Our target is a SLOG family protein from Pseudoflavonifractor, with this sequence: MEQYLTRRITDGINYLYSNNVRTFLTGGAIGFDALAAKAVLKCRESRSDIRLIVVMPCQDQTKGWGQSDIDAHELINRLADGAICPSERYYSGCMHQRNRILVDNSSTCICYLTQTEGGTAYTVNYARVKGLSVFNLAKGKKHSIISKTHL

We start from a minibinder of 65 residues: MYYYFKFRGMRITFNKKIPFKEMALQILKIVAKGPNINVEDIESPESFQKALEKAEKELEEKEKQ

The predicted pose of the binder on its target:
Amino acid sequence: MEQYLTRRITDGINYLYSNNVRTFLTGGAIGFDALAAKAVLKCRESRSDIRLIVVMPCQDQTKGWGQSDIDAHELINRLADGAICPSERYYSGCMHQRNRILVDNSSTCICYLTQTEGGTAYTVNYARVKGLSVFNLAKGKKHSIISKTHL
Amino acid sequence: MYYYFKFRGMRITFNKKIPFKEMALQILKIVAKGPNINVEDIESPESFQKALEKAEKELEEKEKQ
């Protein structure tokens, strides 16, 4: 699943790049956020004008995470071009504020949304109301596996 | 290595390997949307800090109205 999602995220990044998008914002969370951040950084290796900005809800976002997730978060932040952290500590609402920053400063949302309720669903609905193009990788057809002729 | 800044309780970090003006302008648009910012003034960490201080004062003034 992760390799499939990474491929689809990478295809999305390349599409947006061909449409003159250079700056990508991610939320710093475990899971899809981390996978998307890694895909942006990989694309930046060959397209050096790509920028990654991590927007974290609070400085103690990793509190309670497993060490491998903390290590990944730290690596992503070390490699990112910039970071914004709106709050020193967790408070009720900091996740929503972080998500509004992401949406309010973007034209396109790439997401993995499987549920009708929760923080991701709220954020994707907010993105739609704000007029963002939304690419939900949990829906839609699999691209046919393009049989490769190596050239 | 990184530049570090604070703005209204936010921590802002830039990677030093990036053209400073480019990143400073992008971050400023994200965090300080109200004030007009003279882009010619943002060439250094000191000028960016001054721009953040100006934006903070302007936002505080709006909140009092």

Every structure and every verdict on binding here comes from prediction, and none has been measured.

The site is an exposed strand of the target and the surface beside it. The binder's second strand pairs with it through backbone hydrogen bonds, joining binder R11, T13 and N15 to target C85, A83 and D81. Alongside, the binder's first helix lays M23, I27, I30 and V31 over a hydrophobic patch around target I53 and I84. At the rim, binder E22 forms a salt bridge with target R51, binder Q26 hydrogen-bonds to target T23, and binder Y2 leans against target R78. This design is our first lead, and each candidate is built on whichever lead is current.

The first candidate carries K6V and I30V, which, compared with the current lead, produce looser predicted binding. Binder K6 has no lasting contact to lose, whereas I30 rests against target I84 and N105. Shortening that side chain may cost hydrophobic contact, but the variant cannot be placed reliably, and we can't separate the two mutations. We keep the starting design.

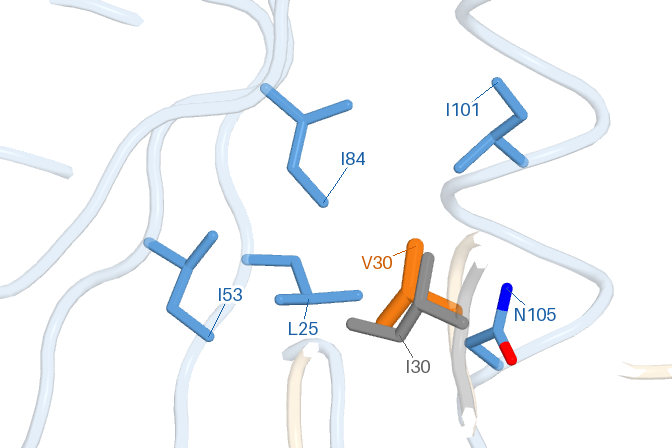
Binder I30V near target I53, I84 and N105, with the old side chain in gray, the new one in orange and target residues in blue. In every panel, a dashed line is a polar contact in that particular model; the discussion ignores those that don't recur across predictions.

Once Y2R and T13S are in the sequence, predicted affinity is higher. On the binder's first strand, the tyrosine lies against target R78 and hydrogen-bonds to its backbone, while the arginine bonds to the backbone of target N77 and A80. A flexible, positively charged donor plausibly suits those carbonyl oxygens. Binder S13 keeps the strand pairing with target A83, and binder K33 picks up a bond to the backbone of target D104. The credit belongs to the pair, and both mutations enter the new lead.

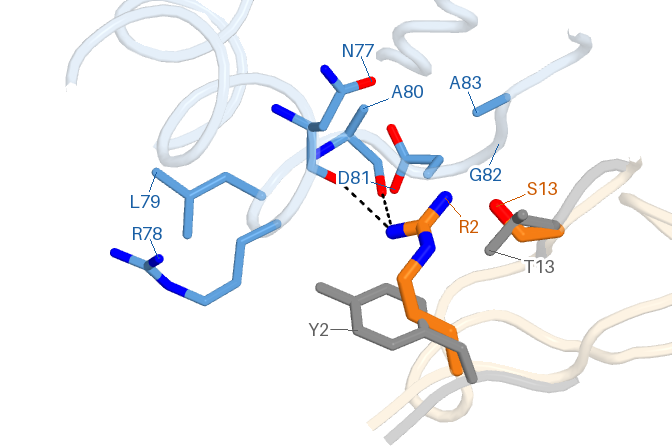
Binder Y2R and T13S beside target N77, R78, A80 and A83.

Carrying K6F, S13K and N15D, the binder is predicted to be impaired relative to the current lead. Position 6 loses a glancing contact with target E88, while K13 and D15 preserve the strand pairing. Binder R11 gains a salt bridge to target E88, but binder R2, M23 and I27 let go of target A80, R51 and I53, respectively. Putting an aspartate against target D81 may also bring charge repulsion. The lead stays.

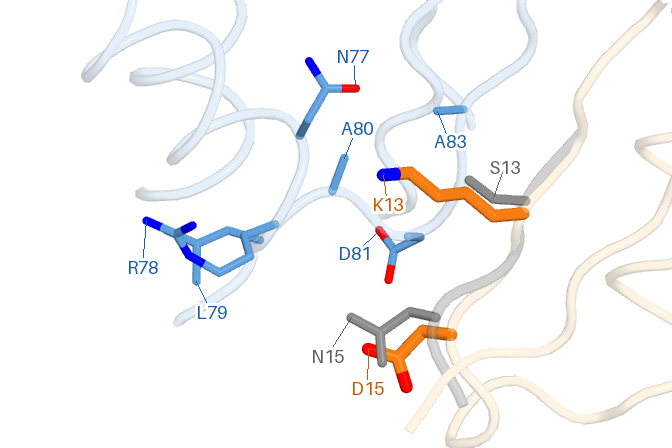
Binder S13K and N15D along target A80, D81 and A83.

For the R11K and I18Q variant, we'd expect binding on par with the current lead's. The lysine keeps the backbone bond to target C85 and adds a hydrogen bond to target Q59. In the binder's loop, the glutamine sits against target R51 and D81 as isoleucine does, and also hydrogen-bonds to them. Exposed polar groups already bond to water, which may be why the additions bring no net gain. Neither mutation is kept.

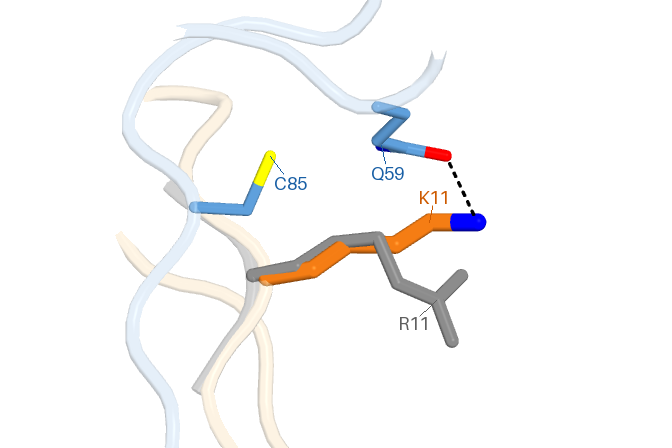
Binder R11K with target Q59 and C85.

The affinity prediction for R11K, I18K and I30T is a steep decline from the current lead. No dependable bound arrangement emerges, so we can only reason from the old contacts. Threonine puts a small polar group where binder I30 meets target I84, and lysine at binder position 18 brings positive charge near target R51. Either could hurt, and we discard the candidate.

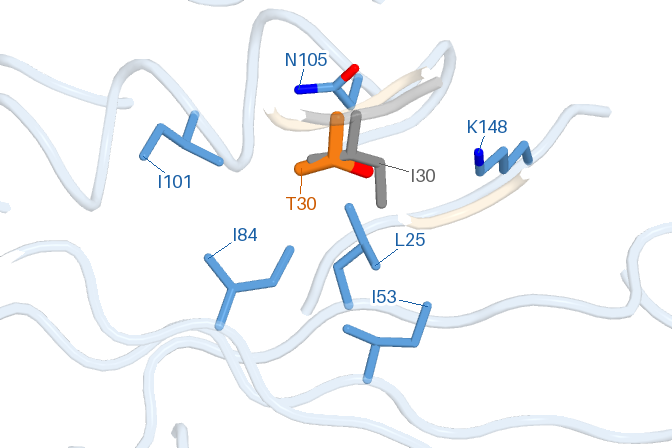
Binder I30T among target L25, I53, I84 and N105.

Now, when it comes to I30F, modelled binding gets worse. The ring retains the isoleucine's contacts with target I84 and N105 and reaches on to target L25 and I53, while binder K33 loses its bond to the backbone of target D104. So touching more of the target needn't help. Perhaps the ring fits this space awkwardly and disturbs the end of the helix. We stay with isoleucine.

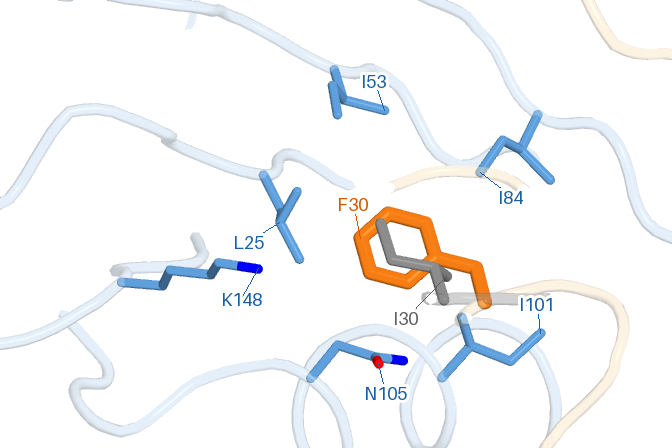
Binder I30F facing target L25, I53, I84 and N105.

I30V on its own, compared with the current lead, produces looser predicted binding. Valine touches the same target residues, I84 and N105, with one carbon fewer, and presumably fills the space less well. With both a larger and a smaller hydrophobic residue falling short, this position appears to select for shape. Binder I30 remains.

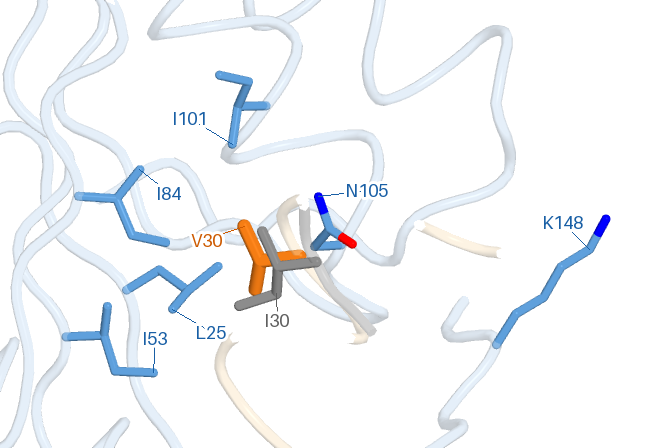
Binder I30V next to target I84, I101 and N105.

With R2F, R11K and M23S in the sequence, affinity is expected to be lower. Phenylalanine lies against target R78 but cannot donate the arginine's hydrogen bonds to target N77 and A80. The lysine stays paired with target C85 but leaves target Q59. On the binder's helix, serine gives up the methionine's contacts with target R51, I53 and D81, probably because it is too short. Any of these losses could contribute, and the lead is unchanged.

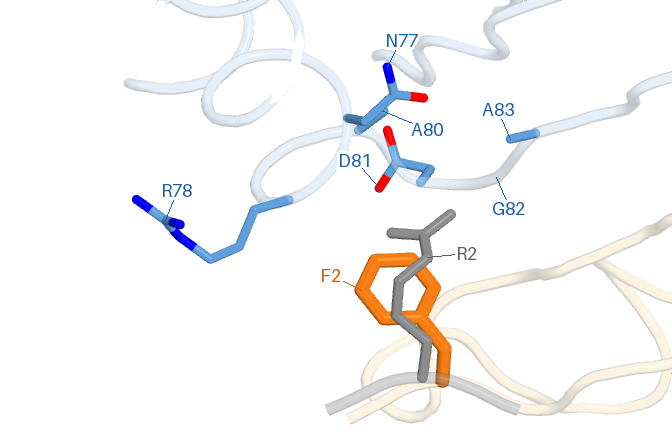
Binder R2F beside target N77, R78 and A80.

Carrying R2K alone, the binder is essentially unchanged in predicted binding. Lysine holds the backbone of target N77, though no longer that of A80, and binder Q26 settles against target T23. This suggests that another long, positive donor can do much the same job here. With no clear gain, the lead keeps arginine.

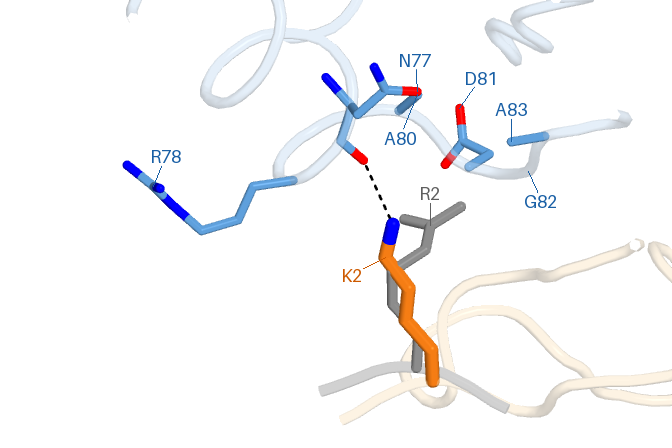
Binder R2K near target N77 and A80.

For the candidate with R2Y, R11K and Q26F, we'd expect weaker binding than the current lead's. Tyrosine bonds to the backbone of target N77 and R78, and lysine preserves the contacts at binder position 11. Phenylalanine exchanges the glutamine's hydrogen bond to target T23 for contact with target I53, which binder I27 now loses. The ring may be displacing its neighbour, although the combination leaves the cause open. We keep none of these.

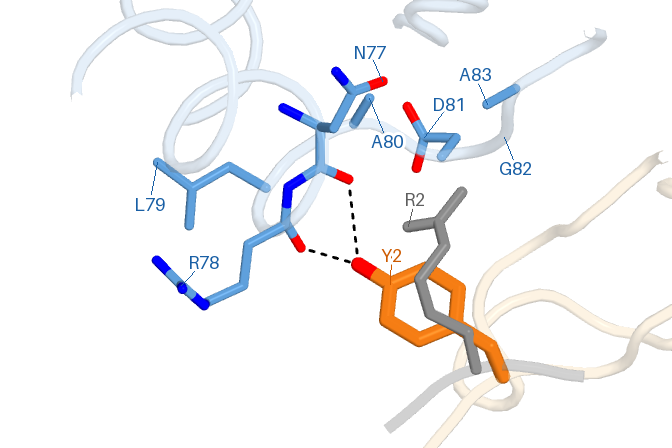
Binder R2Y with target N77, R78 and A80.

For M10F and K33H, the affinity prediction shows no real departure from the current lead. On the binder's second strand, methionine rests on target P86, and phenylalanine extends to target I84 and I101 as well. Binder R11 also gains a salt bridge to target E88. Histidine, however, loses the lysine's hydrogen bonds to target D104 and N105. Gains and losses may cancel, or both may be small. The lead stands.

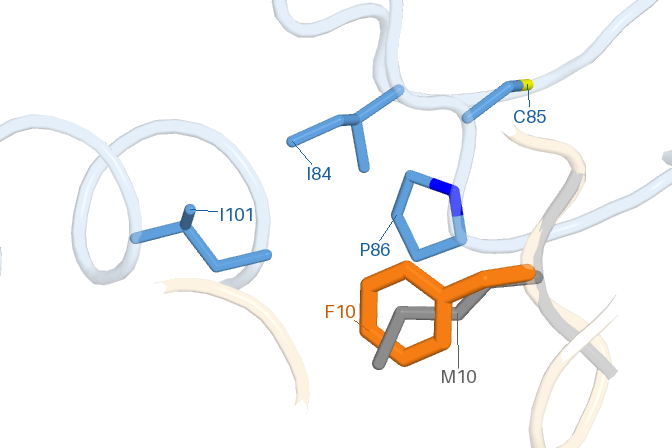
Binder M10F beside target I84, P86 and I101.

Turning to K29P, predicted binding gets better. This position lies near the end of the binder's first helix, where lysine only grazes target N105 and L151, and proline only grazes N105. Binder Q26 gains contact with target T23, while binder M23 and K33 lose their hold on target R51 and D104. These contacts don't explain the gain. Proline restricts the backbone and might reshape the helix end, but that is conjecture. K29P joins the lead.

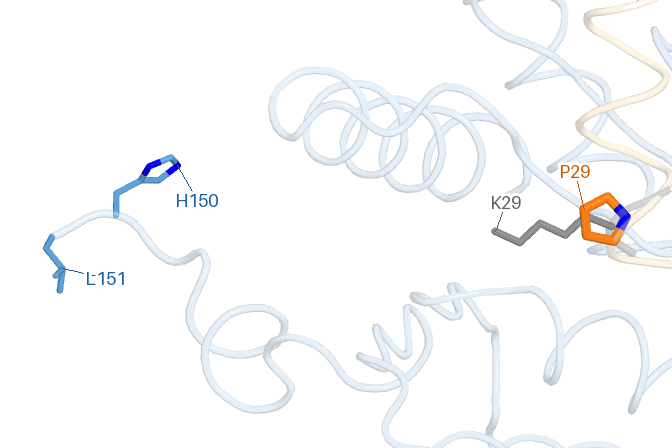
Binder K29P with target H150 and L151.

R11Q, I18L and Q26E together produce looser computed binding than the current lead's. Glutamine still pairs with target C85, leucine still lies against target R51 and D81, and glutamate still hydrogen-bonds to target T23, so the contacts offer no explanation. The binder does become more negative, and the loop side chain changes shape, but we can't assign the loss to either. We set this candidate aside.

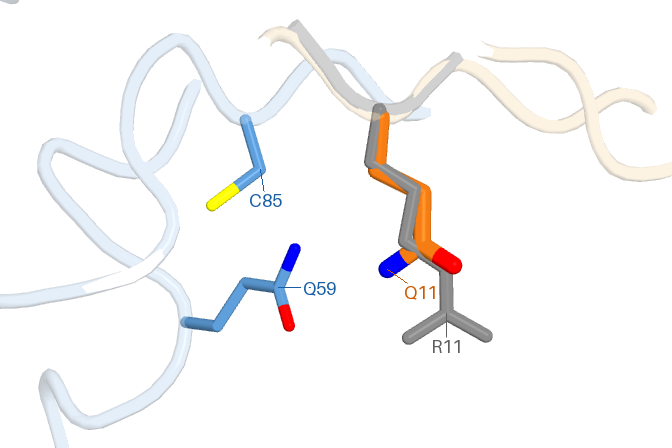
Binder R11Q near target Q59 and C85.

Once R11A, S13A and P29A are in place, modelled affinity is lower. The bonds to target C85 and A83 survive, as backbone bonds can when side chains are trimmed, and position 29 still only brushes target N105. Binder R2 loses target A80, while binder M23 regains target R51. Removing the helpful proline is a plausible contributor, though the strand mutations may matter too. The lead is retained.

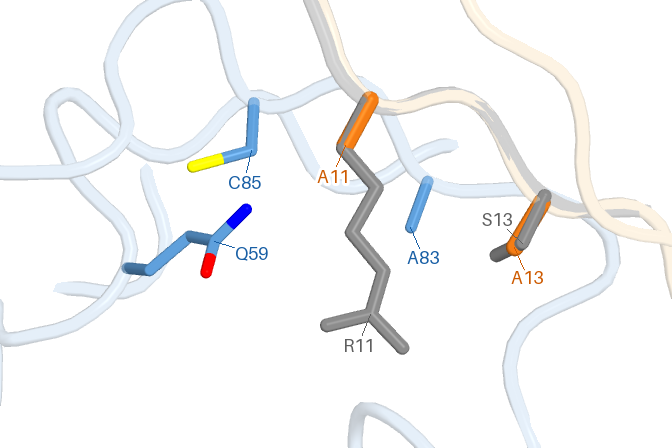
Binder R11A and S13A along target Q59, A83 and C85.

Carrying E22N, Q26A and P29E, the binder is predicted to be severely impaired. Neutral asparagine loses the salt bridge to target R51, and alanine loses the hydrogen bond to target T23. Binder I18 also comes away from target R51, and the glutamate replacing proline makes only marginal contact with target N105 and K148. The helix seems to have lost its polar anchors with little in return, so we drop all three mutations.

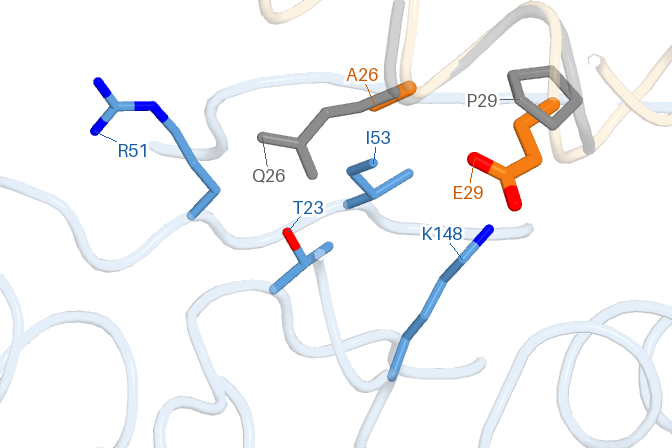
Binder Q26A and P29E with target T23, R51, I53 and K148.

For the M10L and N15V variant, we'd expect far weaker binding than the current lead's. In the lead, these positions flank the paired strand, with binder M10 against target P86 and binder N15 against target D81. Branched replacements might sit poorly there, particularly a nonpolar valine beside an aspartate. The variant's placement is too uncertain to tell us, and the lead stays.

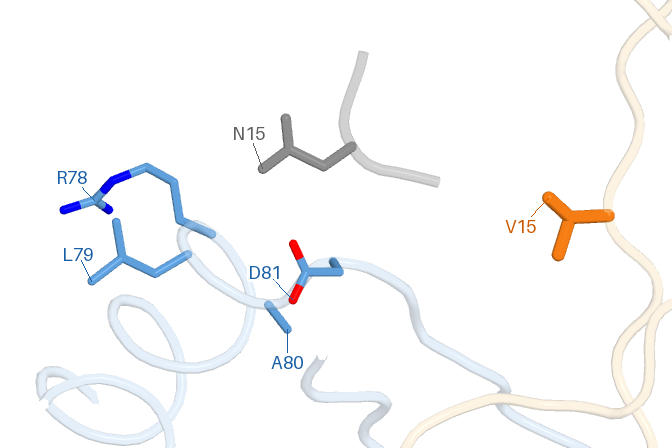
Binder N15V, with the variant laid onto the earlier design's pose, near target A80 and D81.

The prediction for R11F, M23K and I30H is a large fall in affinity, with no trustworthy picture of the new contacts. In the lead, binder M23 and I30 cover target I53 and I84, and binder R11 pairs with target C85. Bringing a charged lysine and a polar histidine to that hydrophobic patch is probably costly, though we can't exclude a part for the phenylalanine. Nothing is carried forward.

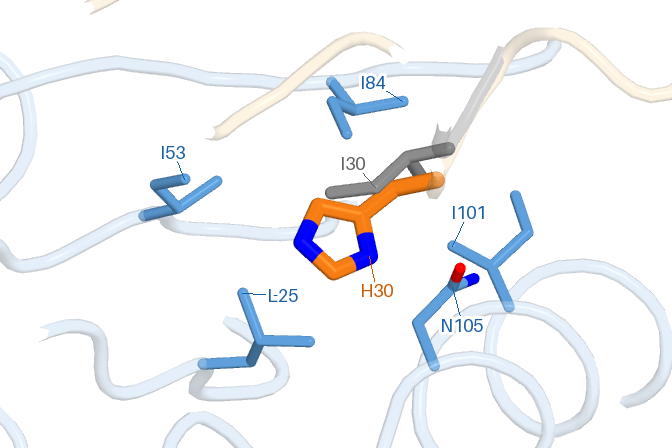
Binder I30H among target L25, I53, I84 and N105.

When it comes to G9K, M10W and I12L, modelled binding gets better. Where methionine meets only target P86, tryptophan spreads across target I84, C85, P86 and I101. Binder position 12 goes from skimming target A83 to resting against target I84, while the loop lysine makes only faint contact. Binder R11 gains a salt bridge to target E88, although binder V31 leaves target I84 and binder K33 loses its bond to target N105. Fuller hydrophobic coverage from the strand is a reasonable explanation, but no single mutation is isolated. All three enter the lead.

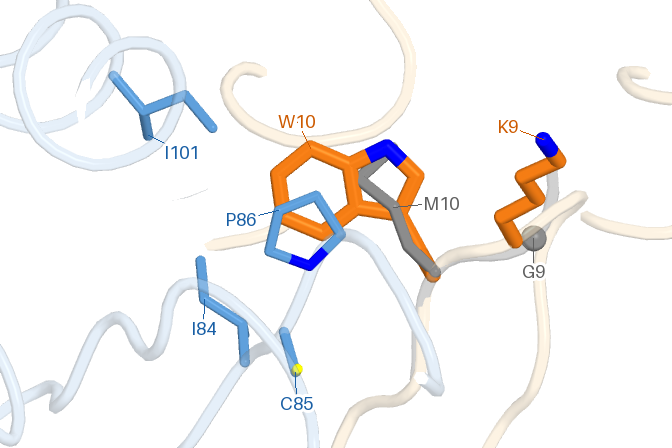
Binder M10W and G9K beside target I84, C85, P86 and I101.

R2Y and I18L, compared with the current lead, produce much looser predicted binding. Tyrosine bonds to the backbone of target N77, R78 and A80 just as arginine does, and leucine keeps the contacts with target R51 and D81. Binder W10 loses target C85 and binder M23 loses target R51, which hardly explains so large a drop. Lost positive charge or altered loop packing might contribute. We keep the lead.

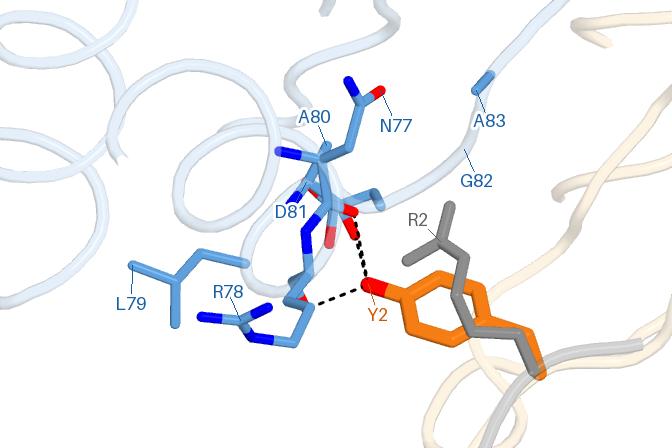
Binder R2Y alongside target N77, R78, A80 and D81.

The best design overall therefore carries Y2R, G9K, M10W, I12L, T13S and K29P, and is predicted to bind far better than the starting one, with a confidently modelled interface. Its sequence is: MRYYFKFRKWRLSFNKKIPFKEMALQILPIVAKGPNINVEDIESPESFQKALEKAEKELEEKEKQ

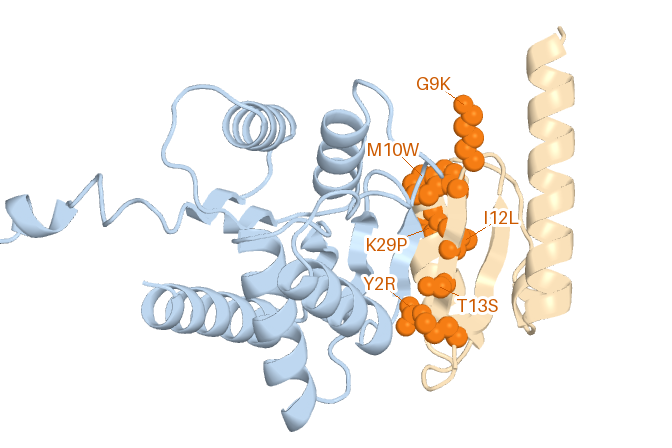
The whole final complex, with the target in pale blue, the binder in pale orange and side chains that differ from the start as orange spheres.

So what does this target want? The predictions favor a binder strand whose positions 11, 13 and 15 pair with the backbone of target C85, A83 and D81. Beside it they favor hydrophobic cover for target I53, I84, P86 and I101, supplied by binder M23, I27 and I30 on the helix and by W10 and L12 on the strand, those two supported only in combination with K9. The clearest preference is for isoleucine at binder position 30, where valine and phenylalanine each do worse.

Around the rim, the predictions favor arginine or lysine at binder position 2, facing the backbone around target N77. They favor keeping binder E22 and Q26 opposite target R51 and T23, though that evidence comes from combined mutations, and they favor proline at binder position 29 for reasons the contacts leave unclear. They argue against combinations that put small polar or charged residues at binder positions 23 and 30, return an aromatic ring to position 2, replace N15 with aspartate or valine, or strip the helix of its polar anchors.